Stepwise sequence changes in a nanobody against a MarR-type domain protein from Aeribacillus

The target was an HTH marR-type domain-containing protein from Aeribacillus, and the binder was a nanobody; residues are numbered sequentially along each chain shown.

Target sequence: MNPTSSSMTELENEFIRIFRDLRNFYTMGKKYGLSRNEFFIMKFLLKNGPQKLSTISQESDISPSFLTGITDQLIEKGYIERNRSKKDRRIVQISLTKKGEETIIAVQQDLIQYMRSKFNAFTEEEIQDLIRLLRKIP
Starting nanobody sequence: QVQLVETGGGLVQAGGSLRLSCATSGFDMDLYIMGWYRQAPGKERELVASITPARRAEYADSVKGRFTISRDNAKNTISLEMNSLKPDDTAVYYCNITDYLSGKAENWGQGTQVTVSS

Here is the predicted structure of the unmutated complex.
């Protein structure tokens, strides 16, 4: 059975509404003084541990010169630091400081609470169904 | 829900090595400090090593330089590589998670026995 044109229009409108609300998701880092790119770099380091700048540039598709500016600001804020690798002292890595770790974890907790607030009308079963349906989208 | 399963214990001669592993499920590792504790007969459970989400590790003085804790969030595991083992390292080893922000220890595994013979 093919979906009707009226149901496709309704679906489009719901997605537009949801994407606007994702802007609120983006602003969670802002209350901690983090830009979107700063937030991304700190989350990447939380997930993956200490990393070379080149690795971050490749995974983020951010140019090395732009990334250098972002990391300089994060260092100035005390959120990351540069260290030589213990395995190969020629390699310089960036890593979260204790202050940076505390900050990004606090942001992550706020994001989890935001998601719970948005989906509080759903049962766990409904959340799992939604995930299954969204995965059908190529 | 939250599950922690320790493996890798056994009998080893003094000076030997073992690698313990803790398989985890049911929680987001990025929000927890992961730790290894041990309890010898007649003694209190003591912290051996811990590691934060950002990979900041801490060790009990008695194991510094000999033990290495690591975490692999993609595999949902924490590991303890134990080298230069001593009879005093004989204990049941437990993995545990601690909520990063609250500091509350939440769950314990069943433990794995490590016995170091002289």
């Amino acid at each position: 059975m093919n979906p009707t044109s009226s149901s496709m229009t309704e679906l489009e409108n719901e997605f537009i509404r949801i994407f606007r609300d994702l802007r609120n998701f983006y602003t969670m880092g802002k209350k901690y003084g983090l830009s979107r790119n700063e937030f991304f770099i700190m989350k990447f380091l939380l997930k993956n541990g200490p990393q070379k700048l080149s690795t971050i540039s490749q995974e983020s598709d951010i140019s090395p010169s732009f990334l250098t500016g972002i990391t300089d600001q994060l260092i100035e804020k005390g959120y990351i630091e540069r260290n030589r690798s213990k395995k190969d002292r020629r390699i310089v890595q960036i890593s979260l400081t204790k202050k940076g770790e505390e900050t990004i974890i606090a942001v992550q907790q706020d994001l989890i609470q935001y998601m719970r607030s948005k989906f509080n009308a759903f049962t766990e079963e409904e959340i799992q169904d939604l995930i299954r349906l969204l995965r059908k989208i190529p | 829900q939250v599950q922690l399963v320790e493996t890798g214990g056994g009998l080893v001669q003094a000076g030997g090595s073992l690698r313990l592993s803790c398989a985890t499920s049911g929680f987001d590792m990025d929000l927890y400090i992961m730790g290894w504790y041990r309890q010898a007969p007649g003694k209190e459970r003591e912290l051996v090593a811990s590691i934060t989400p950002a990979r900041r590790a801490e060790y009990a003085d008695s194991v510094k330089g000999r033990f290495t804790i690591s975490r692999d969030n993609a595999k949902n595991t924490i590991s303890l590589e134990m080298n230069s083992l001593k009879p005093d390292d004989t204990a049941v080893y437990y993995c545990n998670i601690t909520d990063y922000l609250s500091g509350k220890a939440e769950n314990w595994g069943q433990g794995t026995q490590v016995t170091v013979s002289s």

All structures and binding outcomes described here were computed; none was measured in a laboratory.

The first candidate carried two neighboring changes in CDR2, R to K at position 55 and R to H at position 56. With both in place, the predicted affinity of the binder for the target fell sharply. In the starting design, the R55 side chain hydrogen-bonded to the backbone of target L46 and K47 and lay against G49, while R56 rested on target K98. The model gave no reliable placement for K55 or H56. Lysine keeps the charge of arginine but offers fewer hydrogen bonds, which may have mattered at position 55, although the two changes cannot be separated. The parent sequence remained the starting design.

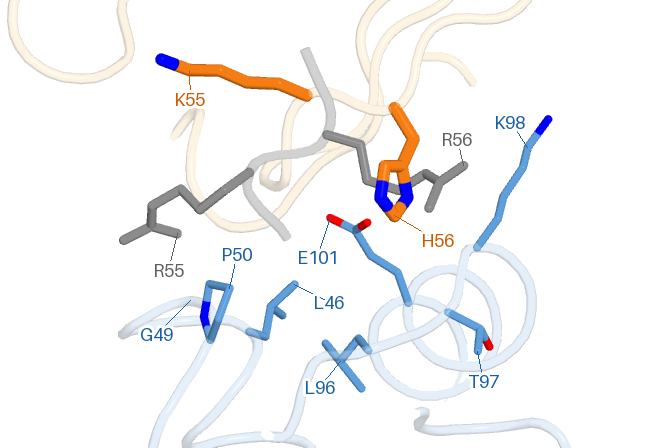
Close-up of R55K and R56H, with the old side chains in gray, the new ones in orange and target residues, including L46, G49, K98 and E101, in blue. Only one of the repeated predictions is pictured each time, with dashes for its possible hydrogen bonds; the description keeps to bonds found in a majority of the models.

The second candidate changed P to W at position 53 and A to H at position 54, also in CDR2. Relative to the parent sequence, the pair was predicted to disfavor complex formation strongly. P53 had sat against target L46 and I105, and A54 against L96 and E101, with a backbone hydrogen bond to E101. Neither new residue could be placed with confidence. Both are much bulkier than the originals, so crowding is a plausible cause. The parent sequence was unchanged.

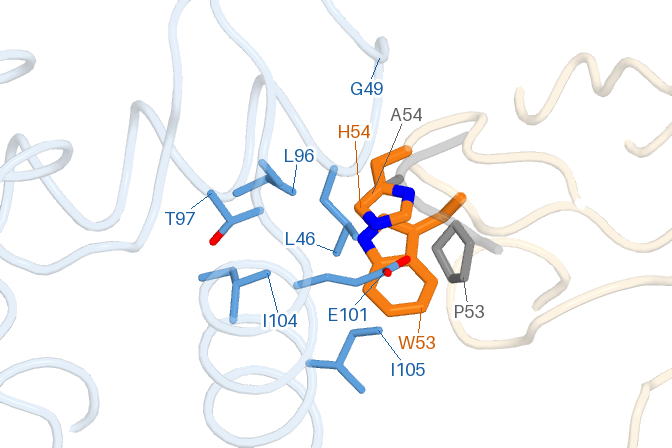
Close-up of P53W and A54H, laid onto the earlier design's pose, with target residues including L46, L96, E101 and I105.

The next candidate made a single change in CDR3, Y to R at position 100. Versus the parent sequence, this variant was probably much the weaker binder, according to the model. Y100 had hydrogen-bonded to target E101 and covered E101, E102 and I105 on the helix. R100 had no dependable position. Arginine might be expected to suit two glutamates, so the result suggests that charge did not make up for the lost aromatic ring. The parent sequence stood.

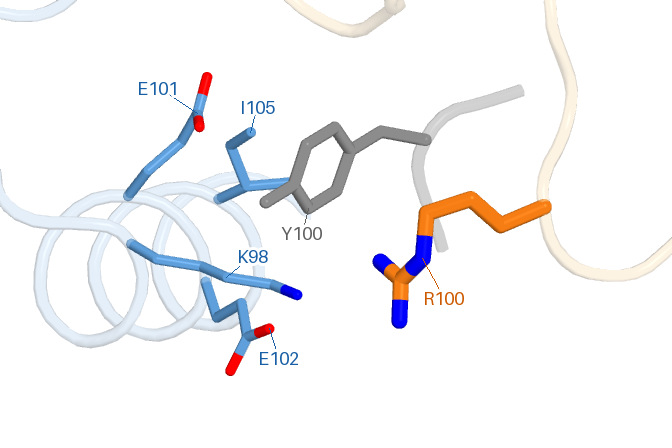
Close-up of Y100R, laid onto the earlier design's pose, with target residues K98, E101, E102 and I105.

Another candidate tested position 55 alone, with a change of R to Q. In the predictions, the R55Q mutant looked like a large step backward. The arginine's hydrogen bonds to the backbone of target L46 and K47, and its contact with G49, had no trustworthy counterpart in the variant. Glutamine is polar but shorter and uncharged, and probably could not replace arginine here. The change was not kept.

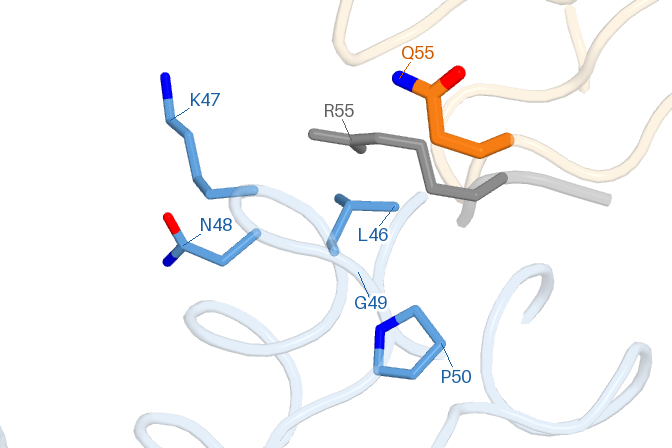
Close-up of R55Q, with target residues L46, K47, N48, G49 and P50.

The following candidate combined R to L at position 55 with Y to G at position 100. With these changes, the predicted affinity for the target dropped steeply. The first replaced the arginine that bonded to the L46 and K47 backbone; the second removed the tyrosine side chain that met E101, E102 and I105. The modelled interface was too uncertain to read. Leucine cannot form side-chain hydrogen bonds and glycine has no side chain, so both losses may have contributed. The parent sequence was retained.

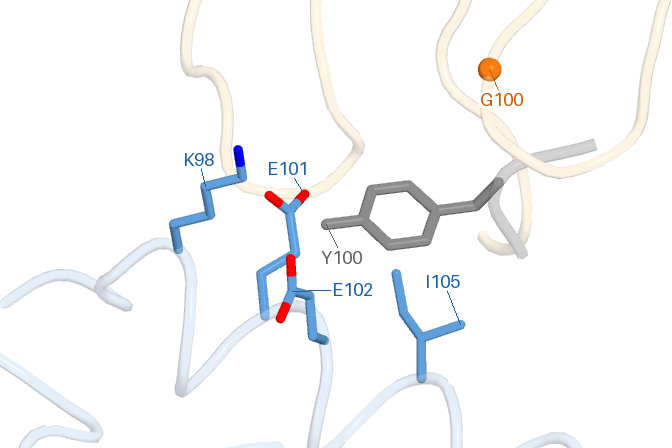
Close-up of Y100G, laid onto the earlier design's pose, with target residues K98, E101, E102 and I105.

In the next candidate, T became L at position 52 and R became G at position 55. Relative to the parent sequence, this pair was predicted to disfavor complex formation by a wide margin. T52 had hydrogen-bonded to target E101, and R55 had held the backbone of L46 and K47. No firm contacts could be assigned to L52 or G55. Both replacements lack a polar side chain, which would forfeit those hydrogen bonds, but the share of each change is unknown. The parent sequence was still the starting design.

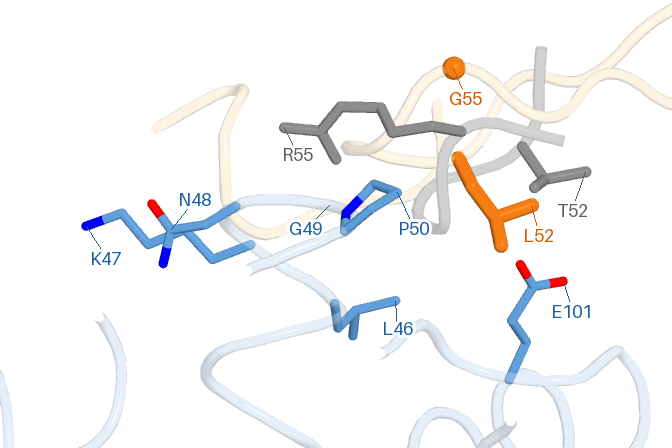
Close-up of T52L and R55G, with target residues L46, K47, N48, G49, P50 and E101.

The next candidate changed D to W at position 30, in CDR1. Versus the parent sequence, the D30W variant was probably the stronger binder, by a plain margin in the predictions. D30 had touched only target L46, whereas W30 spread over K43, L46, K47 and Q108. Elsewhere, R56 gained a salt bridge with E101, framework N73 gained a hydrogen bond to the K47 backbone, and R55 lost its bond to the L46 backbone. The larger aromatic surface of tryptophan is the likeliest reason. D30W was carried forward into the parent sequence.

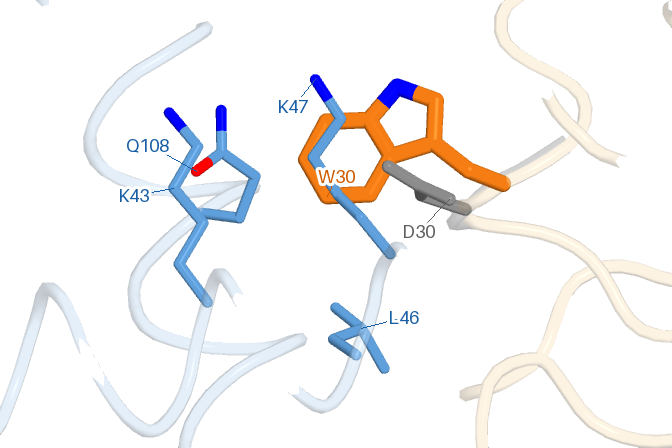
Close-up of D30W, with target residues K43, L46, K47 and Q108.

The next candidate paired L to Y at position 31 in CDR1 with A to S at position 54 in CDR2. By the model's estimate, the double mutant looked like a large step backward. L31 had rested on target Q108, and A54 had met L96 and E101, with its backbone bonded to E101. The new side chains had no well-defined positions. Both changes added size and a hydroxyl group, and the contacts do not show which did the harm. Neither was kept.

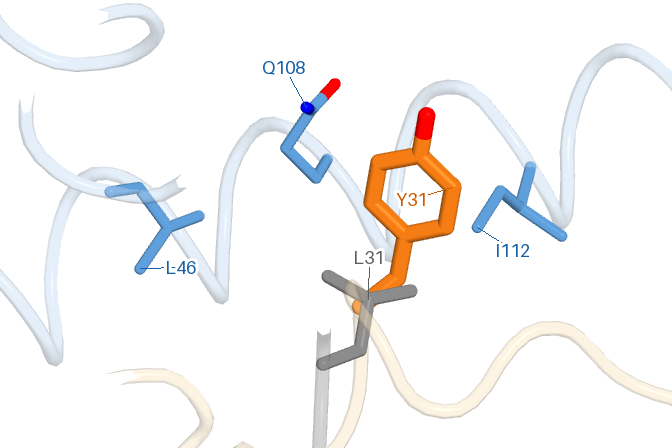
Close-up of L31Y, with target residues L46, Q108 and I112.

A further candidate changed T to K at position 52 and R to S at position 56. With these changes, the predicted affinity for the target fell, though less severely than in the preceding candidate. T52 lost its hydrogen bond to E101, leaving K52 with only a marginal contact there. R56 had covered K98 and E101 and formed a salt bridge with E101; S56 made no stable contact. L101 gained a contact with target A106. The short, uncharged serine could not preserve the salt bridge, which may explain part of the loss. The parent sequence kept T52 and R56.

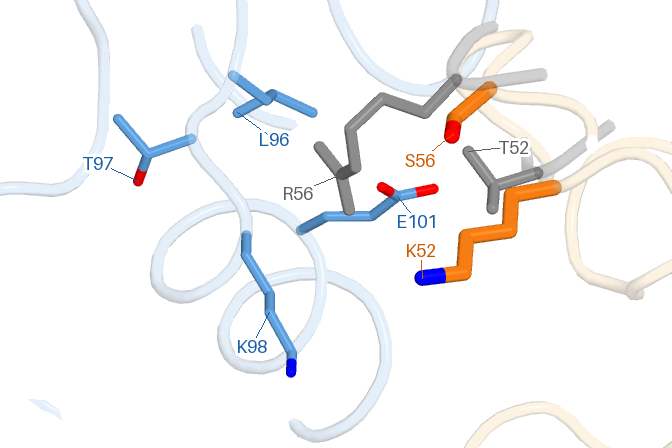
Close-up of T52K and R56S, with target residues L96, T97, K98 and E101.

The next candidate changed W to D at position 30 and L to Y at position 31. Relative to the parent sequence, the pair was predicted to disfavor complex formation strongly. W30 had covered K43, L46, K47 and Q108, and L31 had touched Q108; neither replacement was placed convincingly. Because D30 was the starting residue, this candidate differed from the starting design only by Y31. That design had a readable interface, so Y31 probably contributed to the loss. The parent sequence kept W30 and L31.

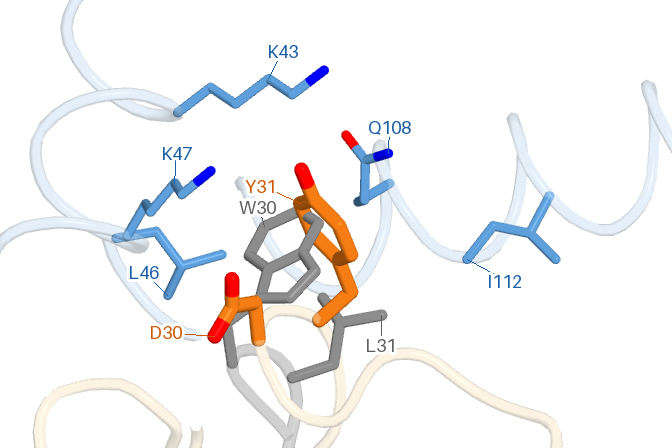
Close-up of W30D and L31Y, with target residues K43, L46, K47, Q108 and I112.

The next candidate changed R to Y at position 56 in CDR2 and E to L at position 106 in CDR3. Versus the parent sequence, this variant was probably the stronger binder, a plain gain in the predictions. R56 had touched K98 and E101 and formed a salt bridge with E101. Y56 gave that up, instead hydrogen-bonding to the backbone of L96 and lying against T97 and K98. Position 106 had no steady target contact before or after. Tyrosine's mix of aromatic surface and polarity may suit this strand and loop, but the effect of E106L was not isolated. Both changes entered the parent sequence.

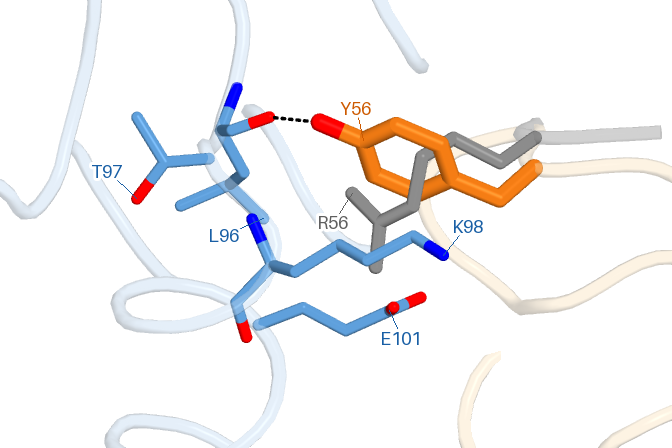
Close-up of R56Y, with target residues L96, T97, K98 and E101.

Two further CDR3 changes followed, L to N at position 101 and G to K at position 103. In the predictions, the double mutant looked like a plain improvement. L101 had rested on target Q109, and N101 formed a hydrogen bond with it instead. Position 103 made no steady contact in either form, and T52 kept its hydrogen bond to E101 but lost some packing there. A polar side chain opposite glutamine is a reasonable match, though G103K may also have played a part. Both changes were carried forward.

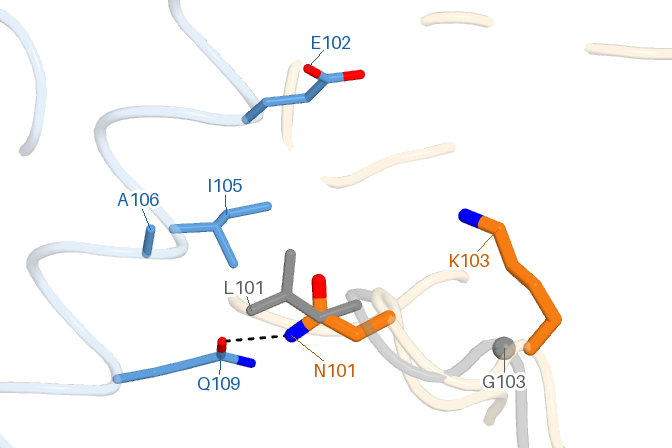
Close-up of L101N and G103K, with target residues E102, I105, A106 and Q109.

The next candidate placed lysine at two adjacent CDR2 positions, R to K at 55 and Y to K at 56. With both changes, the predicted affinity for the target fell sharply. In the parent sequence, R55 now bonded to the backbone of L46, K47 and N48, and Y56 to that of L96 and K98. Neither lysine had a settled position. Two added lysine side chains near target K47 and K98 may have been unfavorable, but the changes were not separated. The parent sequence kept R55 and Y56.

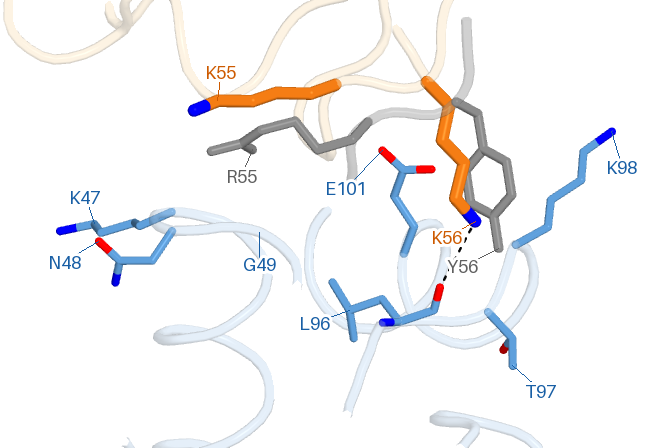
Close-up of R55K and Y56K, with target residues including K47, N48, G49, L96, T97 and K98.

The next candidate changed R to T at position 55 alone. Relative to the parent sequence, R55T was predicted to disfavor complex formation, by a plain margin. The bonds to the L46, K47 and N48 backbone disappeared, as did the contact with G49, and T55 made only a slight contact with E101. W30 also lost its contact with K43. Threonine is probably too short to replace the arginine. The change was not kept.

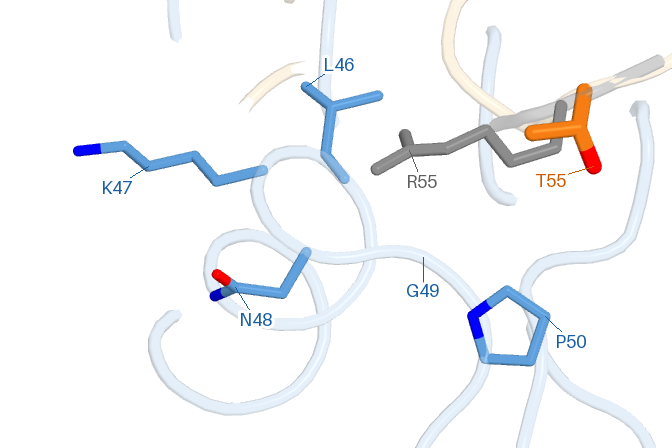
Close-up of R55T, with target residues L46, K47, N48, G49 and P50.

Another CDR2 candidate changed P to D at position 53 and A to I at position 54. Versus the parent sequence, this variant was probably much the weaker binder, according to the model. P53 had met L46 and I105, while A54 had met L96 and E101 and bonded to E101 through its backbone. The variant's contacts could not be read reliably. A charged aspartate is poorly matched to L46 and I105, and may have contributed alongside the bulkier isoleucine. The parent sequence was unchanged.

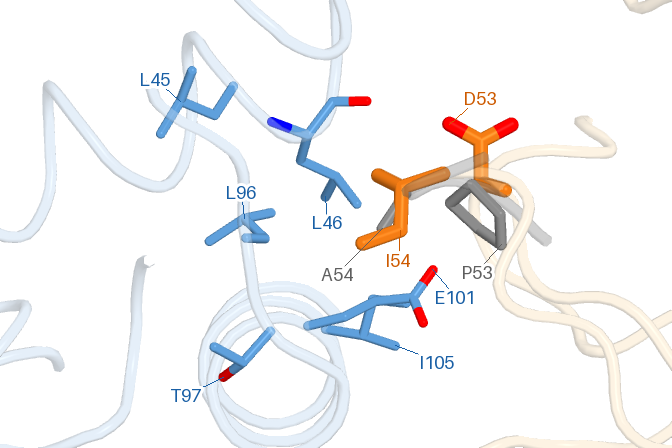
Close-up of P53D and A54I, with target residues L45, L46, L96, T97, E101 and I105.

The next candidate combined P to V at position 53 with Y to W at position 100. In the predictions, the double mutant looked like a large step backward. V53 still met L46 and I105 and added a backbone hydrogen bond to E101. W100 still covered E101, E102 and I105 but lost the tyrosine's hydrogen bond to E101. W30 also lost K43, and L31 lost Q108. These modest differences do not fully explain so large a drop. Neither change was kept.

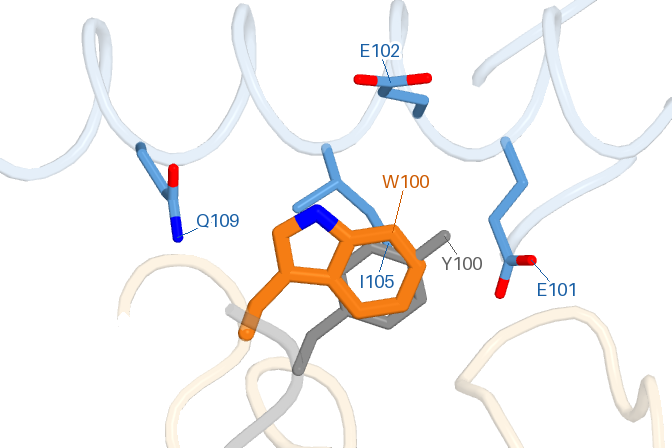
Close-up of Y100W, with target residues E101, E102, I105 and Q109.

The next candidate put phenylalanine at two CDR1 positions, W to F at 30 and L to F at 31. With both changes, the predicted affinity for the target fell by a plain margin. F30 kept L46 and K47 but lost K43 and Q108, whereas F31 reached Q108, Q109 and I112. The N73 hydrogen bond moved from the K47 backbone to that of L46. The smaller ring at position 30 may have cost more than F31 gained. The parent sequence again stood.

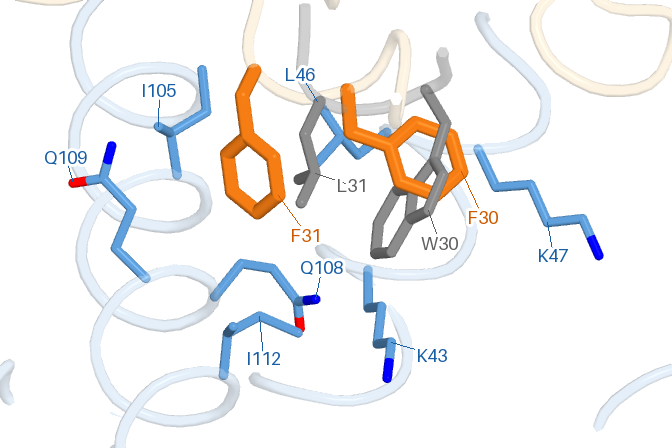
Close-up of W30F and L31F, with target residues including K43, L46, K47, Q108, Q109 and I112.

The best design overall was therefore the parent sequence carrying D30W, R56Y, L101N, G103K and E106L. It was predicted to bind far better than the starting design, with moderate confidence in its modelled interface.

Best nanobody sequence: QVQLVETGGGLVQAGGSLRLSCATSGFDMWLYIMGWYRQAPGKERELVASITPARYAEYADSVKGRFTISRDNAKNTISLEMNSLKPDDTAVYYCNITDYNSKKALNWGQGTQVTVSS

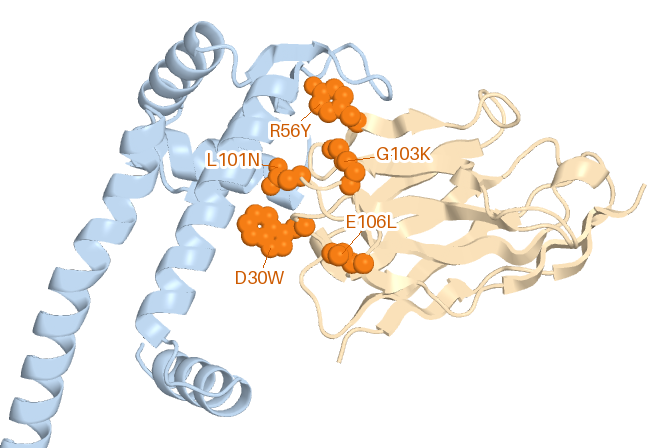
The whole final complex, with the target in pale blue, the binder in pale orange and the side chains that differ from the start as orange spheres.

Taken together, the predictions favor a binder that reads this target through a few well-matched positions. Position 55 calls for arginine, which bonds to the backbone of target L46, K47 and N48: glutamine and threonine each failed alone, and lysine, leucine and glycine failed in combinations. Position 30 favors a broad aromatic side chain over K43, L46, K47 and Q108; tryptophan alone improved on aspartate, while phenylalanine did worse in a pair.

Position 100 favors tyrosine, which combines contact with E101, E102 and I105 with a hydrogen bond to E101. Arginine alone was strongly disfavored; glycine and tryptophan also fared badly, but only alongside other changes. Tyrosine at position 56 and asparagine at position 101 look favorable beside L96 to K98 and Q109, respectively, though each arrived with a second change.

Elsewhere, the case is for restraint. Compact P53 and A54 are best left alone, as is T52 with its hydrogen bond to E101; every replacement tried there lost ground, always in combination. L31 also seems best kept, with tyrosine the more doubtful substitute. The predictions advise against shortening or neutralizing R55, removing the ring at position 100, or adding bulk at positions 53 and 54.